The surface we are looking at is a mostly helical patch of a nuclear transport factor 2 family protein from Sphingomonadales, where aromatic and aliphatic side chains lie beside a positively charged stretch. An antibody Fv covers it with its heavy chain (HC) and light chain (LC). Every structure and outcome here comes from prediction, with no affinity measured.

Here is the target: MTNLTEFAQQWIDDWNSHVLERVLDHYSEDAEFRSPFAEKRTGNGIVKGKAALRNSWGPAFALRPNLKFTLKNCFVGHRTLAIHYSDELGREVIETLVFDENGKATFGSGCYA

And here is the starting antibody: VH: QVQLQESGPGLVKPSETLSLTCSVSGGSPGDYYQTWIRQPPGKGLEWVGYISHDESTNYNPSLKSRITISVAPSKNHFSLELTSMTAADTAVYYCARVEILMYVKEAYWGQGTLVTVSS VL: DIVMTQSPVSLPVTPGEPASISCNSSQSLLVPHNINLLDWYLQKPGQSPKLMIYLASYRVFGVPDRFSGSGSGTDFTLKISRVEAEDVGVYYCMQSLGGIFTFGPGTRVDIK

Predicted starting complex, target first:
Amino acid sequence: MTNLTEFAQQWIDDWNSHVLERVLDHYSEDAEFRSPFAEKRTGNGIVKGKAALRNSWGPAFALRPNLKFTLKNCFVGHRTLAIHYSDELGREVIETLVFDENGKATFGSGCYA
Amino acid sequence: QVQLQESGPGLVKPSETLSLTCSVSGGSPGDYYQTWIRQPPGKGLEWVGYISHDESTNYNPSLKSRITISVAPSKNHFSLELTSMTAADTAVYYCARVEILMYVKEAYWGQGTLVTVSS
Amino acid sequence: DIVMTQSPVSLPVTPGEPASISCNSSQSLLVPHNINLLDWYLQKPGQSPKLMIYLASYRVFGVPDRFSGSGSGTDFTLKISRVEAEDVGVYYCMQSLGGIFTFGPGTRVDIK
């Protein structure tokens, strides 16, 4: 990963493509993701592994066919990126990603207004 | 914690308009739709129509000319009007709210109210 | 117009044994990303319907894992791996293609 600001826009573009595998390609096989929506779906807000993540996010595009994220800003740290975006309903989100040395996200956390 | 409750007349005369209201408390903002479903005694479920969070509507094509679904400005209740009632419209009428929370779908139902069309 | 059918109409079951309910749609319910617009509802005696499974295979939180949904296109199945007494009621599939909803006619599950 050579430019996390460019990654932020690519991550948004991949979500907006509605092709789940384009999103998942950014994540390591052992990635951990945290979300209050994961908790609401399963009773456990921590999703471990790319296979579990695929299953967790699978319904998104069918349930929200007009899903569209708009990048607002991003903040860069050490192998860490915070993406500030809004969705098509105006909901504000901070997505935090932590990367390994190969540029794959090993950790993600969705935080909502 | 989402709660829905139907209210309205239990008896409607033939050719008159049914007017039902569903009160809604505890719902999440965002993407949702609020729907009416009916069930004639001893029979299956029939979808009547819905109104979405953006107030767009979709109606059962077989009933479409007779249906109006609307939401109060406060958004704490939504209503069904069904015109030209006949005996075939006798049913338990349910209101429901379906919420979409990113990749999660949840549905909440009222208890239902029996509407009888007198002969 | 999409026609939904279910079989069997009535399914007597013995507690502890598996059960299987079929739902068929006159048109494919498959949409992009291998997702099927088919939901399953249970209406227990004297109660309002409850959503059990959405998009053919995704269980609603709190629904026991003995319930599973499968199928694609026009043919769908709801399975109960070990039936319990509280599982009695009428099971309905529902399609939502194009924002127009159609329920199947229902399958009544009763204890033998």

Numbering runs sequentially along each chain, without an antibody scheme. At the outset, CDR-H3 lies across target W15, F37, K40 and the helix around P59, with CDR-L1 and CDR-L2 alongside.

We begin with HC I100->K, LC H33->G and LC I100->V, and this design scores above the start. In CDR-H3, the isoleucine rests against target L63 and R64; the lysine stays on L63 and hydrogen-bonds to its backbone. In CDR-L1, glycine gives up the histidine's contacts with target H18, V19 and F61. LC position 100, in CDR-L3, has no lasting contact either way. We cannot divide the credit, and all three mutations enter the running best.

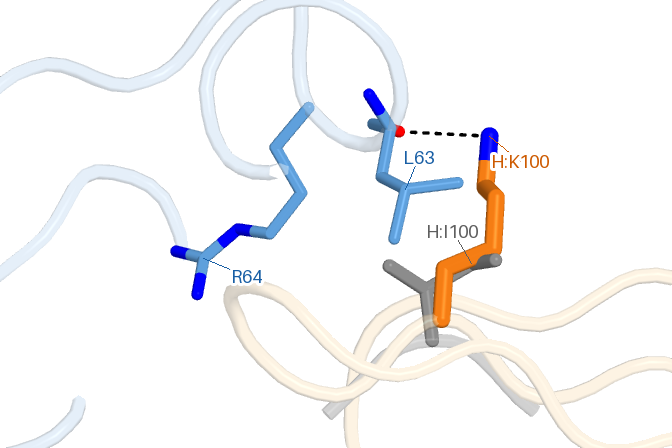
HC I100->K beside target L63 and R64, with the old side chain gray, the new one orange and target residues blue. Only one of the repeated predictions is pictured each time, with dashes for its possible hydrogen bonds; the discussion ignores those that don't recur across predictions.

Next comes HC M102->S in CDR-H3, which is expected to reduce affinity. Methionine reaches a hydrophobic cluster of target W15, F37, L67 and F69, while serine reaches only F37. A short polar group probably leaves that greasy surface poorly covered, so the methionine stays.

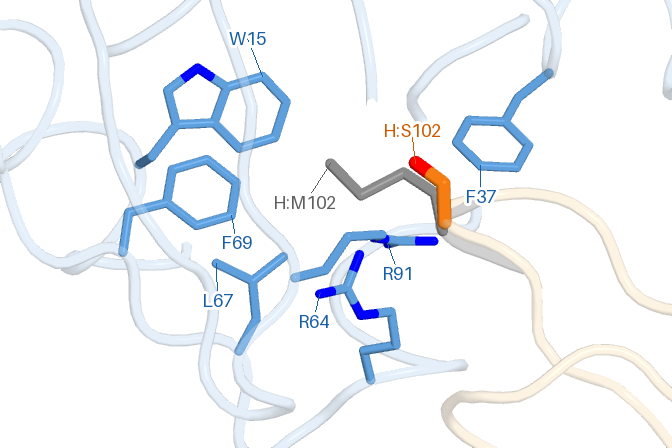
HC M102->S with target W15, F37, L67 and F69.

Now take HC L101->N, HC Y108->W and LC F61->L together. The design ranks far lower than the running best. Beforehand, HC L101 in CDR-H3 lies against target F37 and K40, LC F61 in CDR-L2 covers target R41, T42 and G43, and HC Y108 makes no consistent contact. Afterwards, the antibody cannot be placed reliably. Lost nonpolar packing is plausible, but we have no new contacts to check that against.

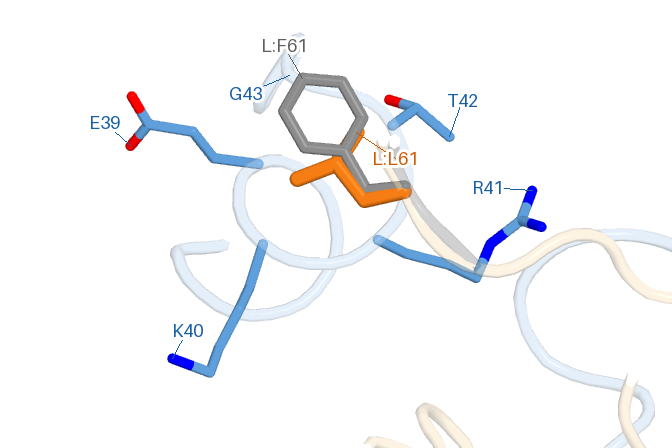
LC F61->L, laid onto the earlier design's pose, near target K40 through G43.

Pairing HC Y103->G with LC F61->L is predicted to impair binding. Look at what this CDR-H3 tyrosine does: it hydrogen-bonds to target S35 and the backbone of A38, and nestles among F37, S56, W57, P59 and A60. Glycine merely grazes the surface. Meanwhile, the LC leucine meets target K40 and T42 but leaves R41 and G43. The emptied tyrosine site is a likely cost, though either mutation could contribute.

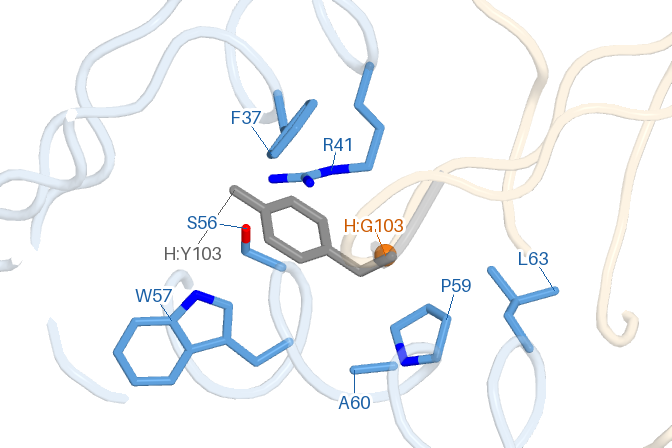
HC Y103->G among target F37, S56, W57, P59 and A60.

What about LC F61->T alone? It scores below the running best. Threonine touches target K40 and bonds to its backbone, and LC Y54 gains a hydrogen bond to target R41. However, the phenylalanine's coverage of target R41 through G43 is gone. Apparently a broad ring along this stretch is worth more than the new polar contacts.

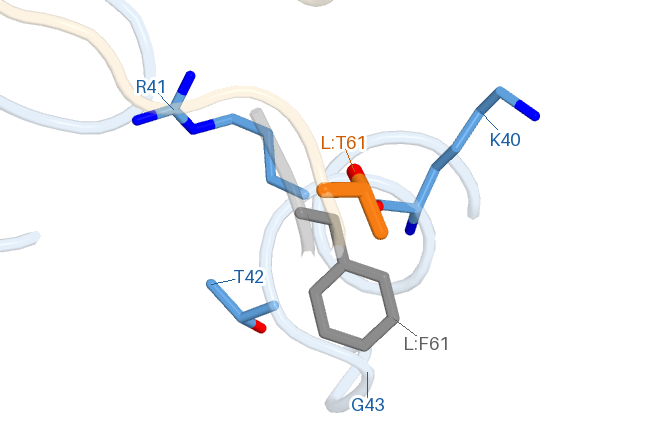
LC F61->T beside target K40, R41, T42 and G43.

With HC Y103->Q and LC Y58->L, the antibody is much less likely to bind, by the model. Glutamine hydrogen-bonds to target S56 and touches F37, R41 and P59, but lacks the tyrosine's bonds to S35 and A38 and its contact with W57. In CDR-L2, leucine keeps target P59 and loses N55. HC L101 and M102 also shed contacts, suggesting that the two mutations together loosen the surrounding fit.

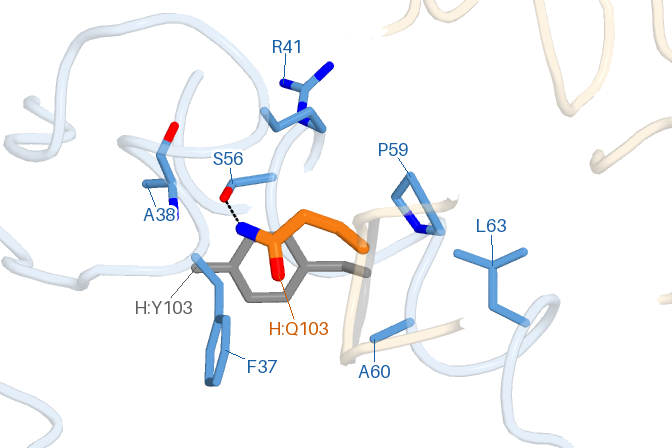
HC Y103->Q with target F37, A38, R41, S56 and P59.

HC E106->Y, in CDR-H3, ranks lower. Glutamate forms a salt bridge with target K40. Tyrosine still leans on that lysine and bonds to its backbone, but it is neutral, so the missing charge pair is the likely explanation.

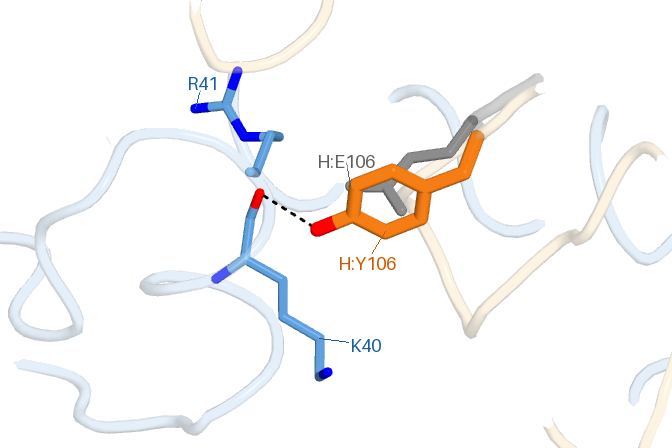
HC E106->Y next to target K40 and R41.

In CDR-L2, LC Y58->R and LC F61->K are expected to reduce affinity sharply. The original rings cover target N55 and P59, and R41 through G43, respectively. The variant has no trustworthy placement, so we can only infer that replacing rings with positive charges near target K40 and R41 costs packing and adds repulsion. Our running best is still the first design.

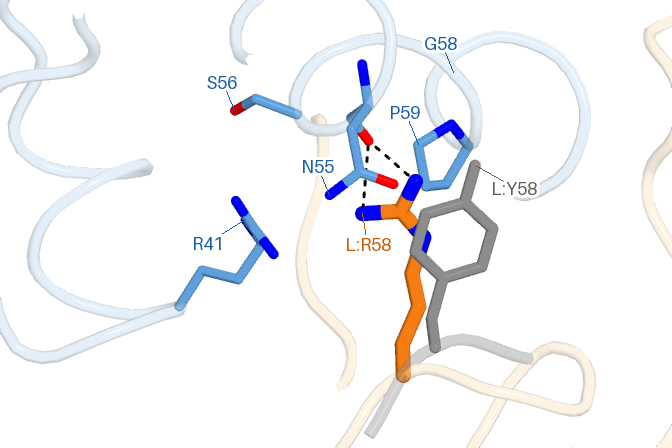
LC Y58->R near target R41, N55, G58 and P59.

Over in CDR-L1, LC I35->M is predicted to improve binding. Isoleucine touches target A62; methionine keeps that contact and extends to G58, while LC Y54 picks up target L63. The longer, unbranched side chain seems to follow the helix more closely. This becomes the running best.

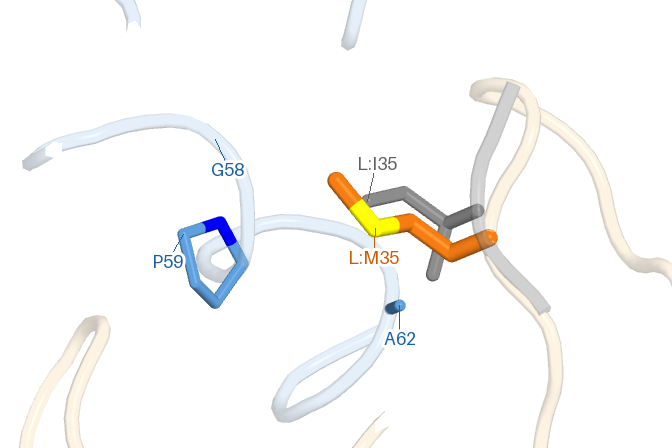
LC I35->M against target G58, P59 and A62.

On that background, LC G33->N with LC L55->V ranks higher. Where glycine had no stable contact, asparagine hydrogen-bonds to the backbone of target H18 and L20 and rests on L20. An amide is well suited to exposed loop backbone. In CDR-L2, the smaller valine keeps target A62 and L63 and releases P59. Nearby, LC L37 meets target A62, and LC Y58 bonds to the backbone of target N55. Neither mutation is tested alone, and both carry forward.

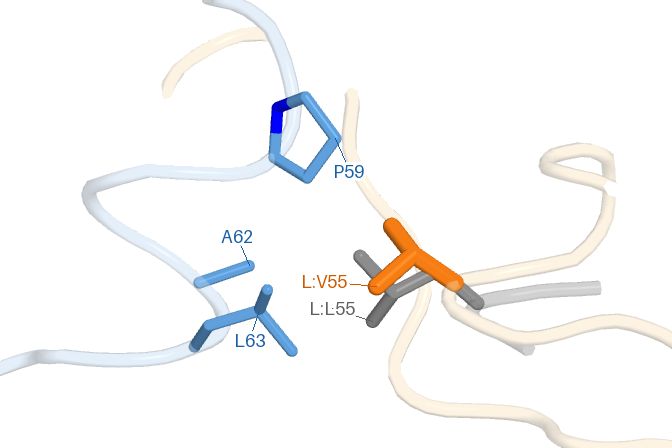
LC L55->V beside target P59, A62 and L63.

HC E55->G with HC K100->R scores about level with the running best. HC position 55, in CDR-H2, has no persistent contact before or after. Arginine only brushes target L63 and R64, losing the lysine's backbone hydrogen bond. That bond may matter little, or the other mutation may compensate; the contacts do not settle it. Neither change is kept.

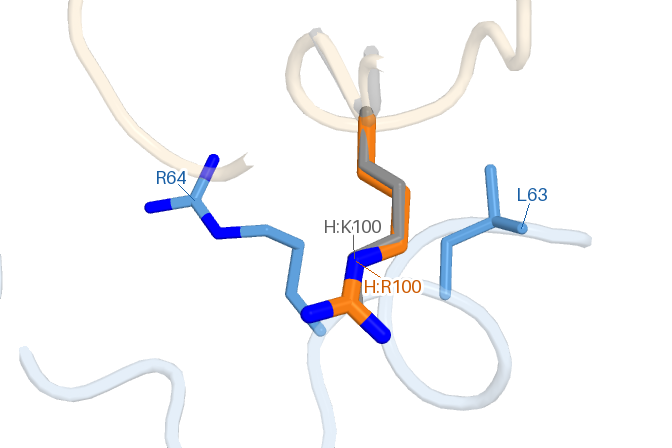
HC K100->R near target L63 and R64.

Now consider HC Y103->K and HC E106->K, which are predicted to impair binding severely. No dependable bound arrangement emerges. From the old contacts, we can infer two problems: the tyrosine's packing and hydrogen bonds are removed, and the acidic partner of target K40 becomes a like charge.

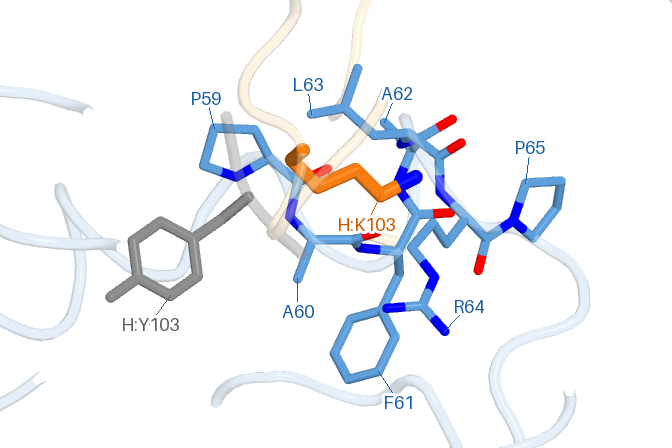
HC Y103->K, laid onto the earlier design's pose, with target P59 through P65.

The combination of LC Y54->L, LC V55->A and LC F61->L scores far below the running best. At LC framework position 54, leucine keeps target P59 but loses L63. Alanine no longer reaches target A62 or L63, and LC L61 touches K40 in place of R41 through G43. HC Y103 also loses target P59. Shrinking all three side chains probably thins the packing too much, though we cannot separate their effects.

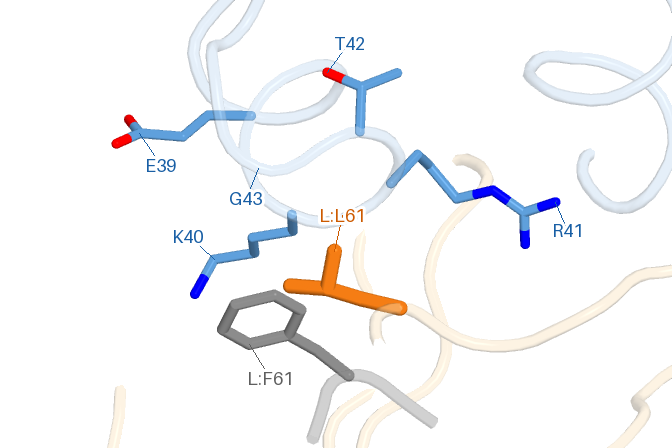
LC F61->L alongside target E39 through G43.

Back in CDR-L1, LC N33->F makes the antibody far less likely to bind, by the model. Phenylalanine touches target H18, V19 and F61, much as the starting histidine does, but its ring cannot make the asparagine's hydrogen bonds. HC Y103 also loses its packing against target A38. This loop appears to suit a small polar partner better than a bulky ring, and the asparagine stays.

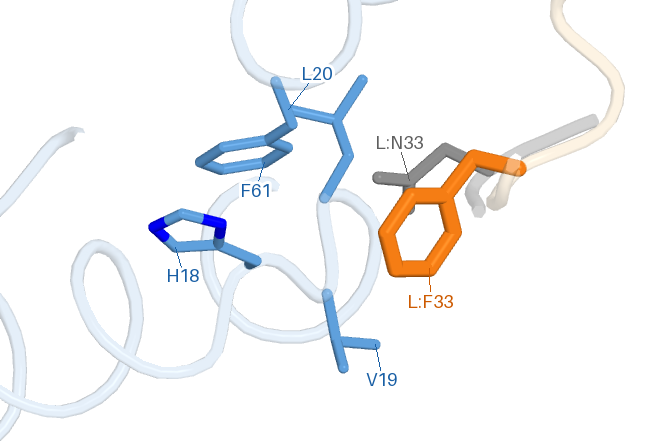
LC N33->F with target H18, V19, L20 and F61.

The overall best therefore carries HC I100->K and LC H33->N, I35->M, L55->V and I100->V. It ranks far higher than the start, with a confidently predicted interface.

Here is its sequence: VH: QVQLQESGPGLVKPSETLSLTCSVSGGSPGDYYQTWIRQPPGKGLEWVGYISHDESTNYNPSLKSRITISVAPSKNHFSLELTSMTAADTAVYYCARVEKLMYVKEAYWGQGTLVTVSS VL: DIVMTQSPVSLPVTPGEPASISCNSSQSLLVPNNMNLLDWYLQKPGQSPKLMIYVASYRVFGVPDRFSGSGSGTDFTLKISRVEAEDVGVYYCMQSLGGVFTFGPGTRVDIK

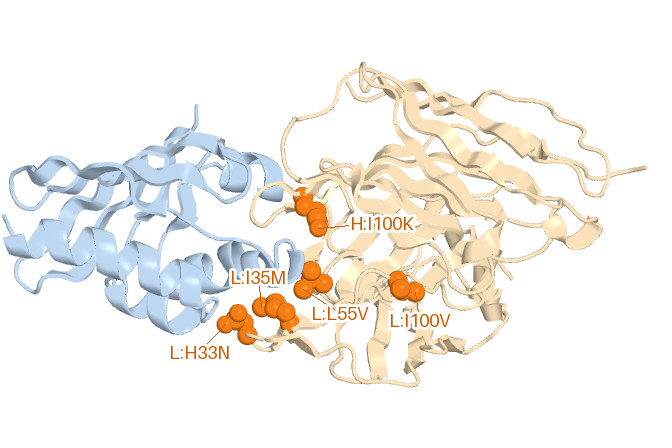
The final complex, with the target pale blue, the antibody pale orange and side chains that differ from the start as orange spheres.

So what does this target want? The predictions favor a CDR-H3 with a long hydrophobic side chain at HC 102 for the cluster around target W15 and F37, and an acid at HC 106 for target K40. They also favor tyrosine at HC 103, combining packing with hydrogen bonds, although it is only ever replaced alongside other mutations.

On the light chain, they favor an aromatic ring at LC 61 over target R41 through G43, methionine at LC 35 along the helix, and asparagine at LC 33 for the backbone of target H18 and L20. Combined mutations give more tentative support to leucine at HC 101, tyrosines at LC 54 and 58, and valine at LC 55. The changes to avoid, by the model, are stripping the central hydrophobic side chains, placing positive charge near target K40 and R41, and putting a bulky nonpolar ring at LC 33.